The surface that this nanobody covered was mostly loops, bordered by strands and a short stretch of helix, on a SnoaL-like domain-containing protein from Alphaproteobacteria. All structures, and every gain, loss or lack of change in binding, were computed rather than measured.

Target: MSKGDAQGIVDLFAPDGVIFDPVGSQERRGKELFDFFQGSFEAMGGFIEMRLEGEVRIAGDYGAAAFVARMTIDGQDMIVETLDVMKFDENGKIASTHNYWGATNVKAGRKPEKLA

Starting nanobody: QVQLVESGGGLVQPGGSLRLSCAASGINIRTSLVGWYRQAPGKQRELVARSSSGSPPVYADSVKGRFTISRDNDKSTVYLQMNSLKPEDTAVYYCNILYLNLATSRLKQSWGQGTQVTVSS

Structure prediction before any mutation:
């Protein structure tokens, strides 16, 4: 993904949509949303790979999904396992997302294989 | 601020044992990913062992069955028990901790200064 993709992600949110990423951090909305995604892309060198793990679970206006994200931490490729819980508004936009992850969810990256 | 201090290195005969300690301050190791890395002269630093809460430890193939990582959360200390030491285990051993900075929503690493382990007759 390029540095320009931050706005594309922000456009998925309702006008007053919020993110908690990870849960336990402060909420971000509005301009903070764009700055957060732009900063994340820059920290990872403009490359993020996310893959769905297992089934998406839907209940009413809520969706929950587990992801495996590949990212760079201090120059090392790593995998972070997340659980993201989203609420959608009547227009199908993200009203809120609560993303559960932390240091204990970091796994060995695709390189080197021995760290697994 | 996070600070890590290793100790327990030294000179030991082949087949001997050493126990490395890493005292951590400024961080809750219960919620962190802790590990040991080593670097021999002229070689790249490599993972030796890694531990997190709620998951089995991960070991490099070259040390499985001989090394054991453990922790004492009350003392904020991480250990590496090294048994059946071989000359190829000679290296500087580094403690590492990966933790989450909630203010920035970023994962961070901290490293100790290293402790020398030499396995020689």

Residues were numbered sequentially along each chain, not by an antibody scheme. Initially, CDR3 made most of the contacts, with its Leu98, Leu100 and Leu107 on a nonpolar patch including target Trp101 and Val106. Each variant was made from the best design so far, called the parent sequence, and compared with it.

Isoleucine in place of Thr31 in CDR1 greatly reduced predicted binding. The nanobody could no longer be placed reliably, which the threonine's faint contact with target Ala103 and Thr104 did not explain.

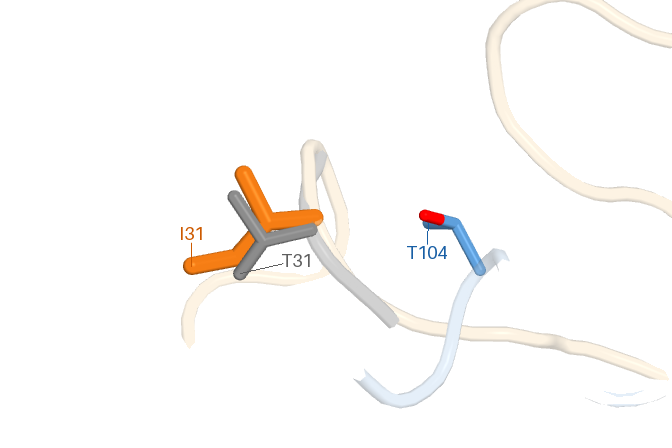
Ile31 (orange) in place of Thr31 (gray) near target Thr104 (blue), with the variant laid onto the parent's pose. In every panel, a dashed line is a polar contact in that particular model; some don't hold up in repeat predictions, and the text doesn't count them.

Aspartate in place of Asn101 in CDR3 left predicted binding essentially unchanged. Neither residue held a steady target contact, although binder Ser105 gained a hydrogen bond to target Ser25. The parent sequence was kept.

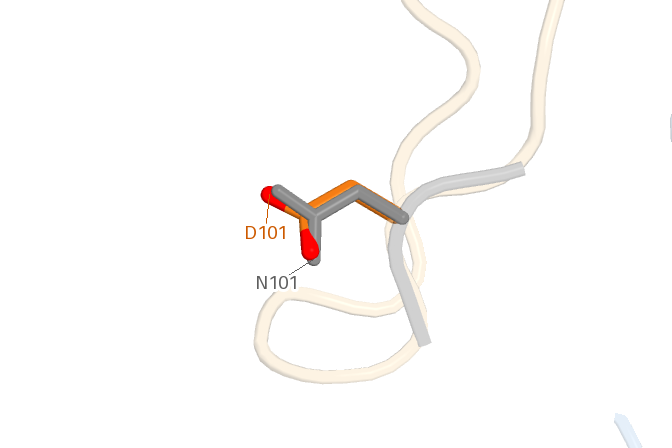
Aspartate replacing Asn101, with no target residue close enough to draw.

With histidine in place of Ser32, asparagine in place of Leu102 and histidine in place of Arg106, the modelled interaction became far weaker. No dependable binding arrangement emerged. Arg106 had hydrogen-bonded to the backbone of target Gly39 and rested against Ala43, while the other two only grazed the target, so its loss was a plausible but unproven cause.

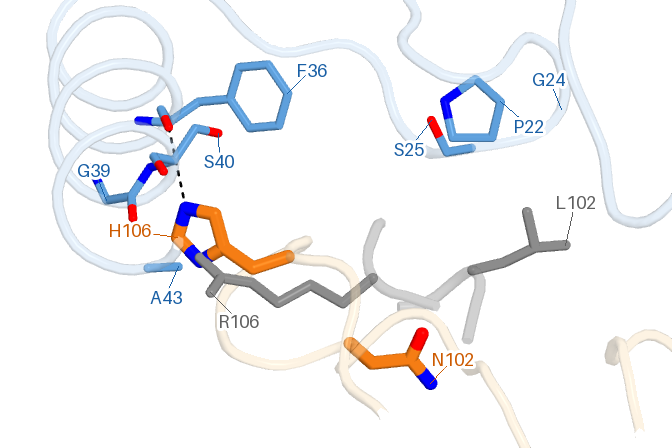
Binder replacements His106 and Asn102, with target Pro22, Ser25, Gly39 and Ala43.

Isoleucine in place of Thr31, aspartate in place of Arg50 and phenylalanine in place of Val58 were together predicted to strengthen binding. In CDR2, Arg50 had only brushed target Ala108, and Val58 had no steady partner. Now Asp50 formed a salt bridge with target Arg110 and Phe58 lay against it, offering that arginine an opposite charge and an aromatic face. Ile31, damaging alone, was tolerated here and stayed peripheral. Binder Ala103 also gained a backbone hydrogen bond to target Arg28. This variant became the parent sequence.

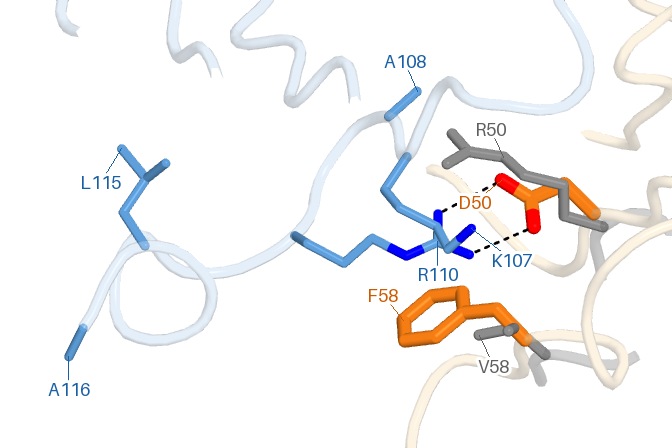
Binder replacements Asp50 and Phe58, with target Ala108 and Arg110.

Serine in place of Leu98 in CDR3 reduced predicted binding. Leucine had covered target Val106, whereas the small, polar serine only skimmed target Ala103, probably leaving nonpolar surface uncovered. The backbone hydrogen bond to target Arg28 also disappeared.

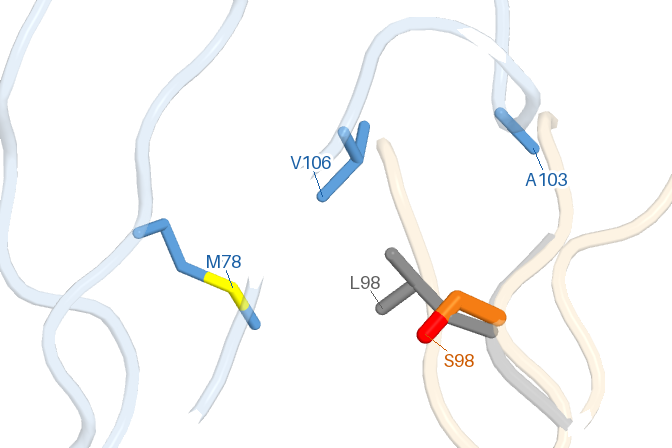
Serine replacing Leu98, with target Met78, Ala103 and Val106.

Leucine in place of Ser32, glutamate in place of Ser105 and leucine in place of Gln109 weakened the modelled interaction. Glu105 traded serine's hydrogen bonds to target Asp21 and Arg28 for a bond to the Gln26 backbone and a salt bridge with Arg28. Leu32 met target Ala103 and Val106, while Leu109 gave up a hydrogen bond to target Gln76. The nanobody shifted and its Leu98 left target Val106, so the new contacts may have cost more useful ones.

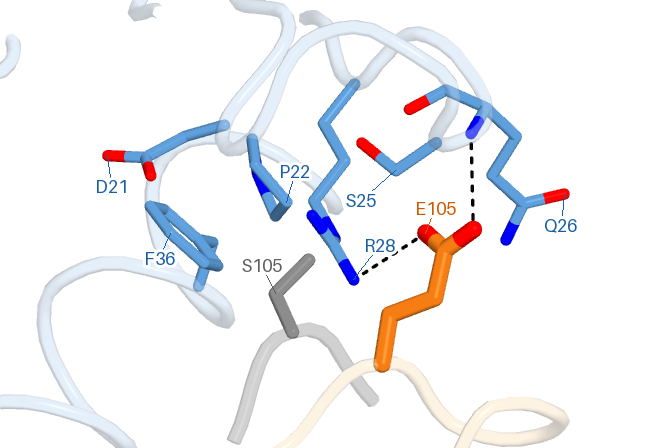
Glutamate replacing Ser105, with target Asp21, Ser25, Gln26 and Arg28.

Arginine in place of Asp50, a reversion, was predicted to weaken binding. It settled against target Ala108, and target Arg110 lost both its salt bridge and its contact with binder Phe58. This single replacement supported a contribution from Asp50 itself, most likely through charge pairing.

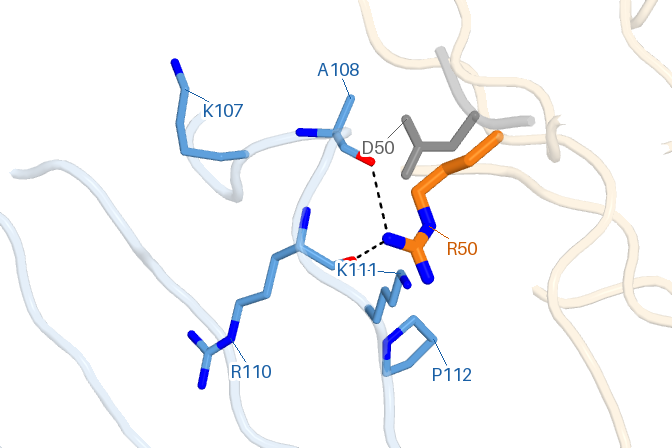
Arginine replacing Asp50, with target Ala108 and Arg110.

With methionine in place of Leu100, aspartate in place of Ala103 and tryptophan in place of Leu107, all in CDR3, predicted binding was reduced. Met100 kept target Trp101 but lost Pro22, and Asp103 lost the backbone hydrogen bond to target Arg28 without forming a salt bridge. Trp107 added target Met78 and Val80, yet the nanobody moved and its Leu98 left target Val106, possibly because of the bulky ring.

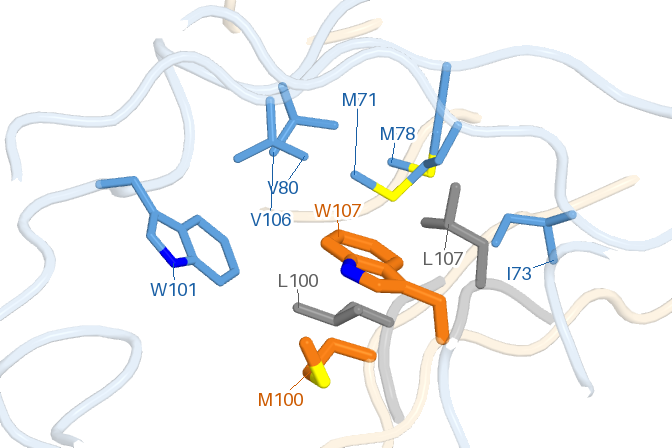
Binder replacements Trp107 and Met100, with target Met78, Val80 and Trp101 and the old binder laid onto the new pose.

Leucine in place of Ser32, isoleucine in place of Ser55 and phenylalanine in place of Leu98 sharply reduced predicted binding. The complex had no convincing geometry. The serines had made little or no contact, so crowding where Leu98 had met target Val106 was one possible cause.

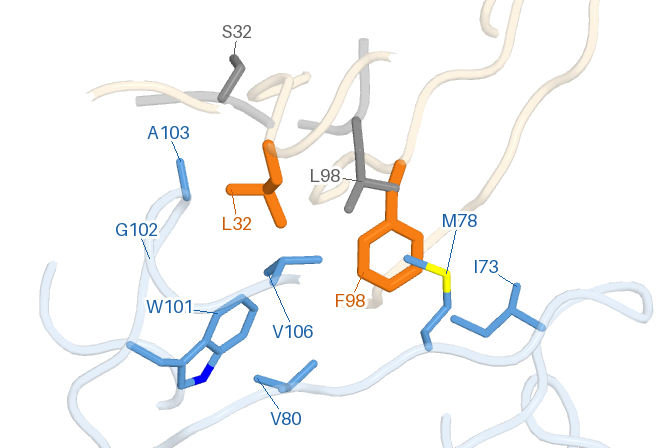
Binder replacements Phe98 and Leu32, with target Met78, Ala103 and Val106.

Glutamine in place of Leu102, tyrosine in place of Ala103 and glycine in place of Ser105 strengthened the modelled interaction. Tyr103 lay against target Gln26 and paired with it backbone to backbone, while binder Thr104 took over the backbone hydrogen bond to target Arg28. Gln102 and Gly105 made lighter contact than their predecessors, and binder Arg106 released target Gly39 and Ala43. Glycine's flexibility may have helped CDR3 settle, but no replacement was tested alone. All three entered the parent sequence.

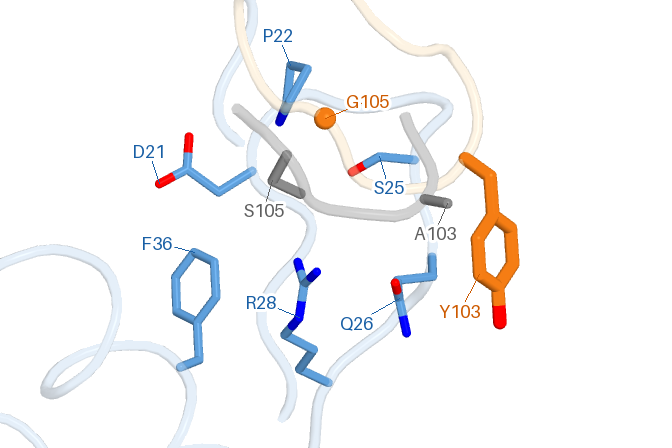
Binder replacements Gly105 and Tyr103, with target Asp21, Gln26 and Arg28.

With isoleucine in place of Val34 in CDR1, predicted binding stayed about the same. Neither side chain engaged the target consistently, and the replacement was not kept.

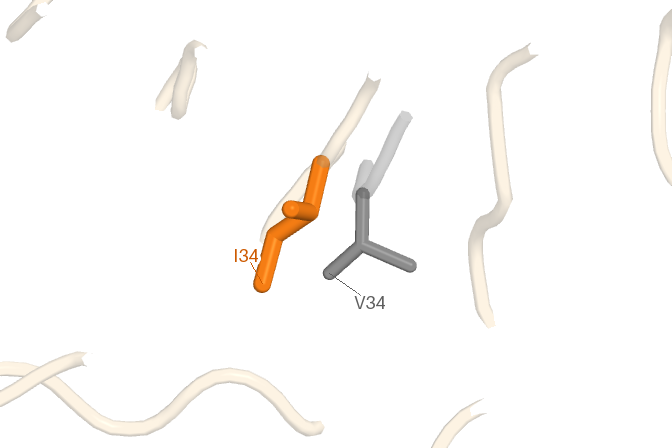
Isoleucine replacing Val34, with no target residue near enough to show.

Valine in place of Leu33, with leucine in place of both Asp50 and Ser52, was predicted to weaken binding severely. The nanobody's position became uncertain. Leucine could not supply Asp50's salt bridge to target Arg110, which probably contributed, though disturbing Ser52 against target Thr104 or shortening Leu33 may also have mattered.

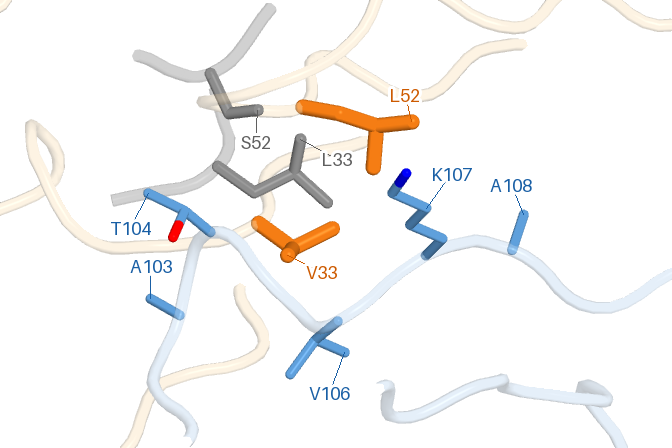
Binder replacements Val33 and Leu52, with target Thr104, Val106 and Ala108.

Valine in place of Ile31, glycine in place of Leu33 and histidine in place of Tyr103 reduced predicted binding. His103 preserved tyrosine's contacts with target Gln26, and both CDR1 positions remained marginal. Elsewhere, binder Leu107 lost target Trp101, while binder Tyr37 and Ser52 gained hydrogen bonds to the target backbone. These mixed changes gave no clear explanation.

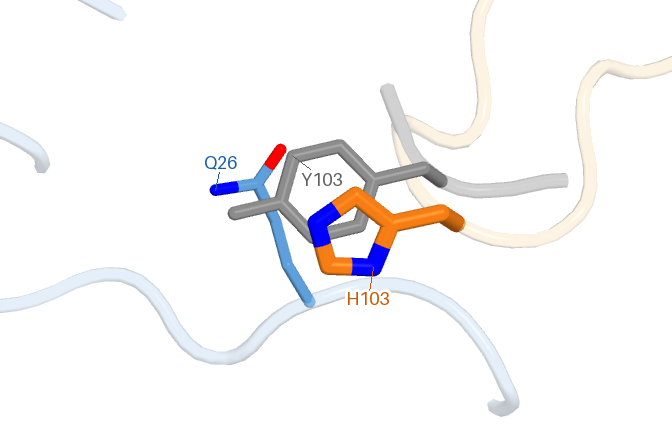
Histidine replacing Tyr103, with target Gln26.

Leucine in place of Phe58, arginine in place of Tyr99 and tyrosine in place of Leu107 greatly reduced predicted binding. No trustworthy placement was found. Tyr99 had hardly met the target, so likelier causes were the loss of Phe58's ring beside target Arg110 or the larger Tyr107 crowding target Trp101 and Val106.

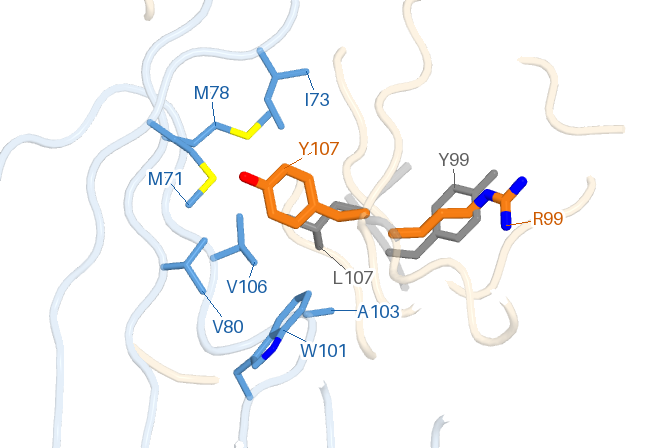
Binder replacements Tyr107 and Arg99, with target Met78, Trp101, Ala103 and Val106.

With glutamine in place of Leu33, glycine in place of Tyr103 and leucine in place of Gln109, the modelled interaction got much weaker. Gly103 kept the backbone bond to target Gln26 but had no side chain to lay against it, and Leu109 lost the hydrogen bond to target Gln76 and the contact with Met78. A new bond from Gln33 to the backbone of target Val106 apparently could not compensate.

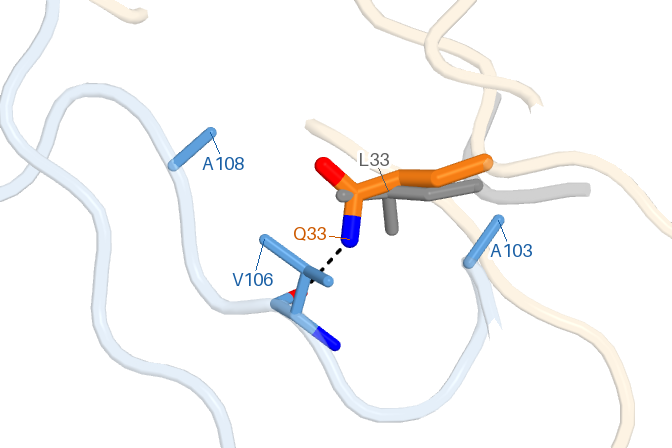
Glutamine replacing Leu33, with target Ala103, Val106 and Ala108.

Serine in place of Leu98, now tried in the newer parent sequence, was predicted to weaken binding severely. Here leucine had rested on target Met78 as well as Val106, and serine again only brushed target Ala103. The broader nonpolar contact at stake may explain the larger loss.

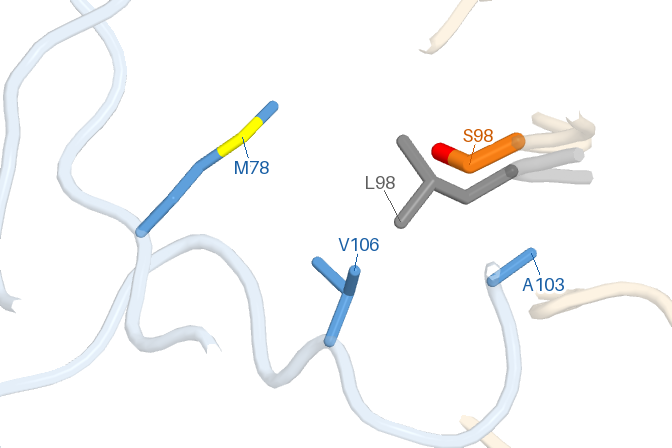
Serine replacing Leu98, with target Met78, Ala103 and Val106.

Isoleucine in place of Leu107 improved predicted binding. This CDR3 side chain kept its contact with target Trp101 and exchanged target Val106 for Met78. Since the two residues were equal in size, isoleucine's different branching probably fitted the patch better. The replacement was kept.

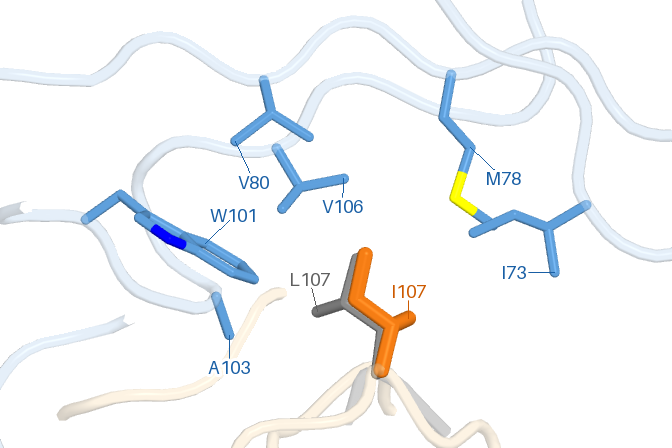
Isoleucine replacing Leu107, with target Met78, Trp101 and Val106.

That variant was the best overall, with a confidently modelled interface and predicted binding far stronger than at the start. It carried the replacements Ile31, Asp50, Phe58, Gln102, Tyr103, Gly105 and Ile107.

Final nanobody: QVQLVESGGGLVQPGGSLRLSCAASGINIRISLVGWYRQAPGKQRELVADSSSGSPPFYADSVKGRFTISRDNDKSTVYLQMNSLKPEDTAVYYCNILYLNQYTGRIKQSWGQGTQVTVSS

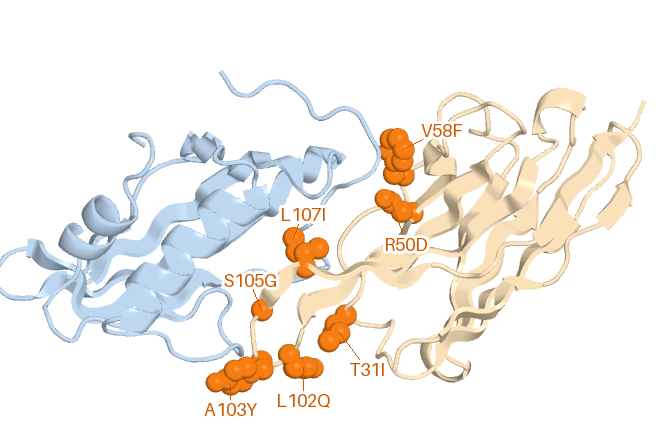
The final complex, with the target pale blue, the binder pale orange and side chains that differ from the start as orange spheres.

The predictions favored medium-sized aliphatic side chains at binder positions 98, 100 and 107, covering target Met78, Trp101 and Val106. They also favored an acid at position 50 and an aromatic ring at 58, both facing target Arg110. Single replacements supported Asp50, Leu98 and Ile107. Evidence was less direct for Phe58, for Tyr103 against target Gln26, and for Gln109 as a hydrogen-bond partner of target Gln76. The choices to avoid were serine at binder position 98 and arginine at 50 and, judging only from combined replacements, bulky aromatics at 98 or 107 and leucine at 50 or 109.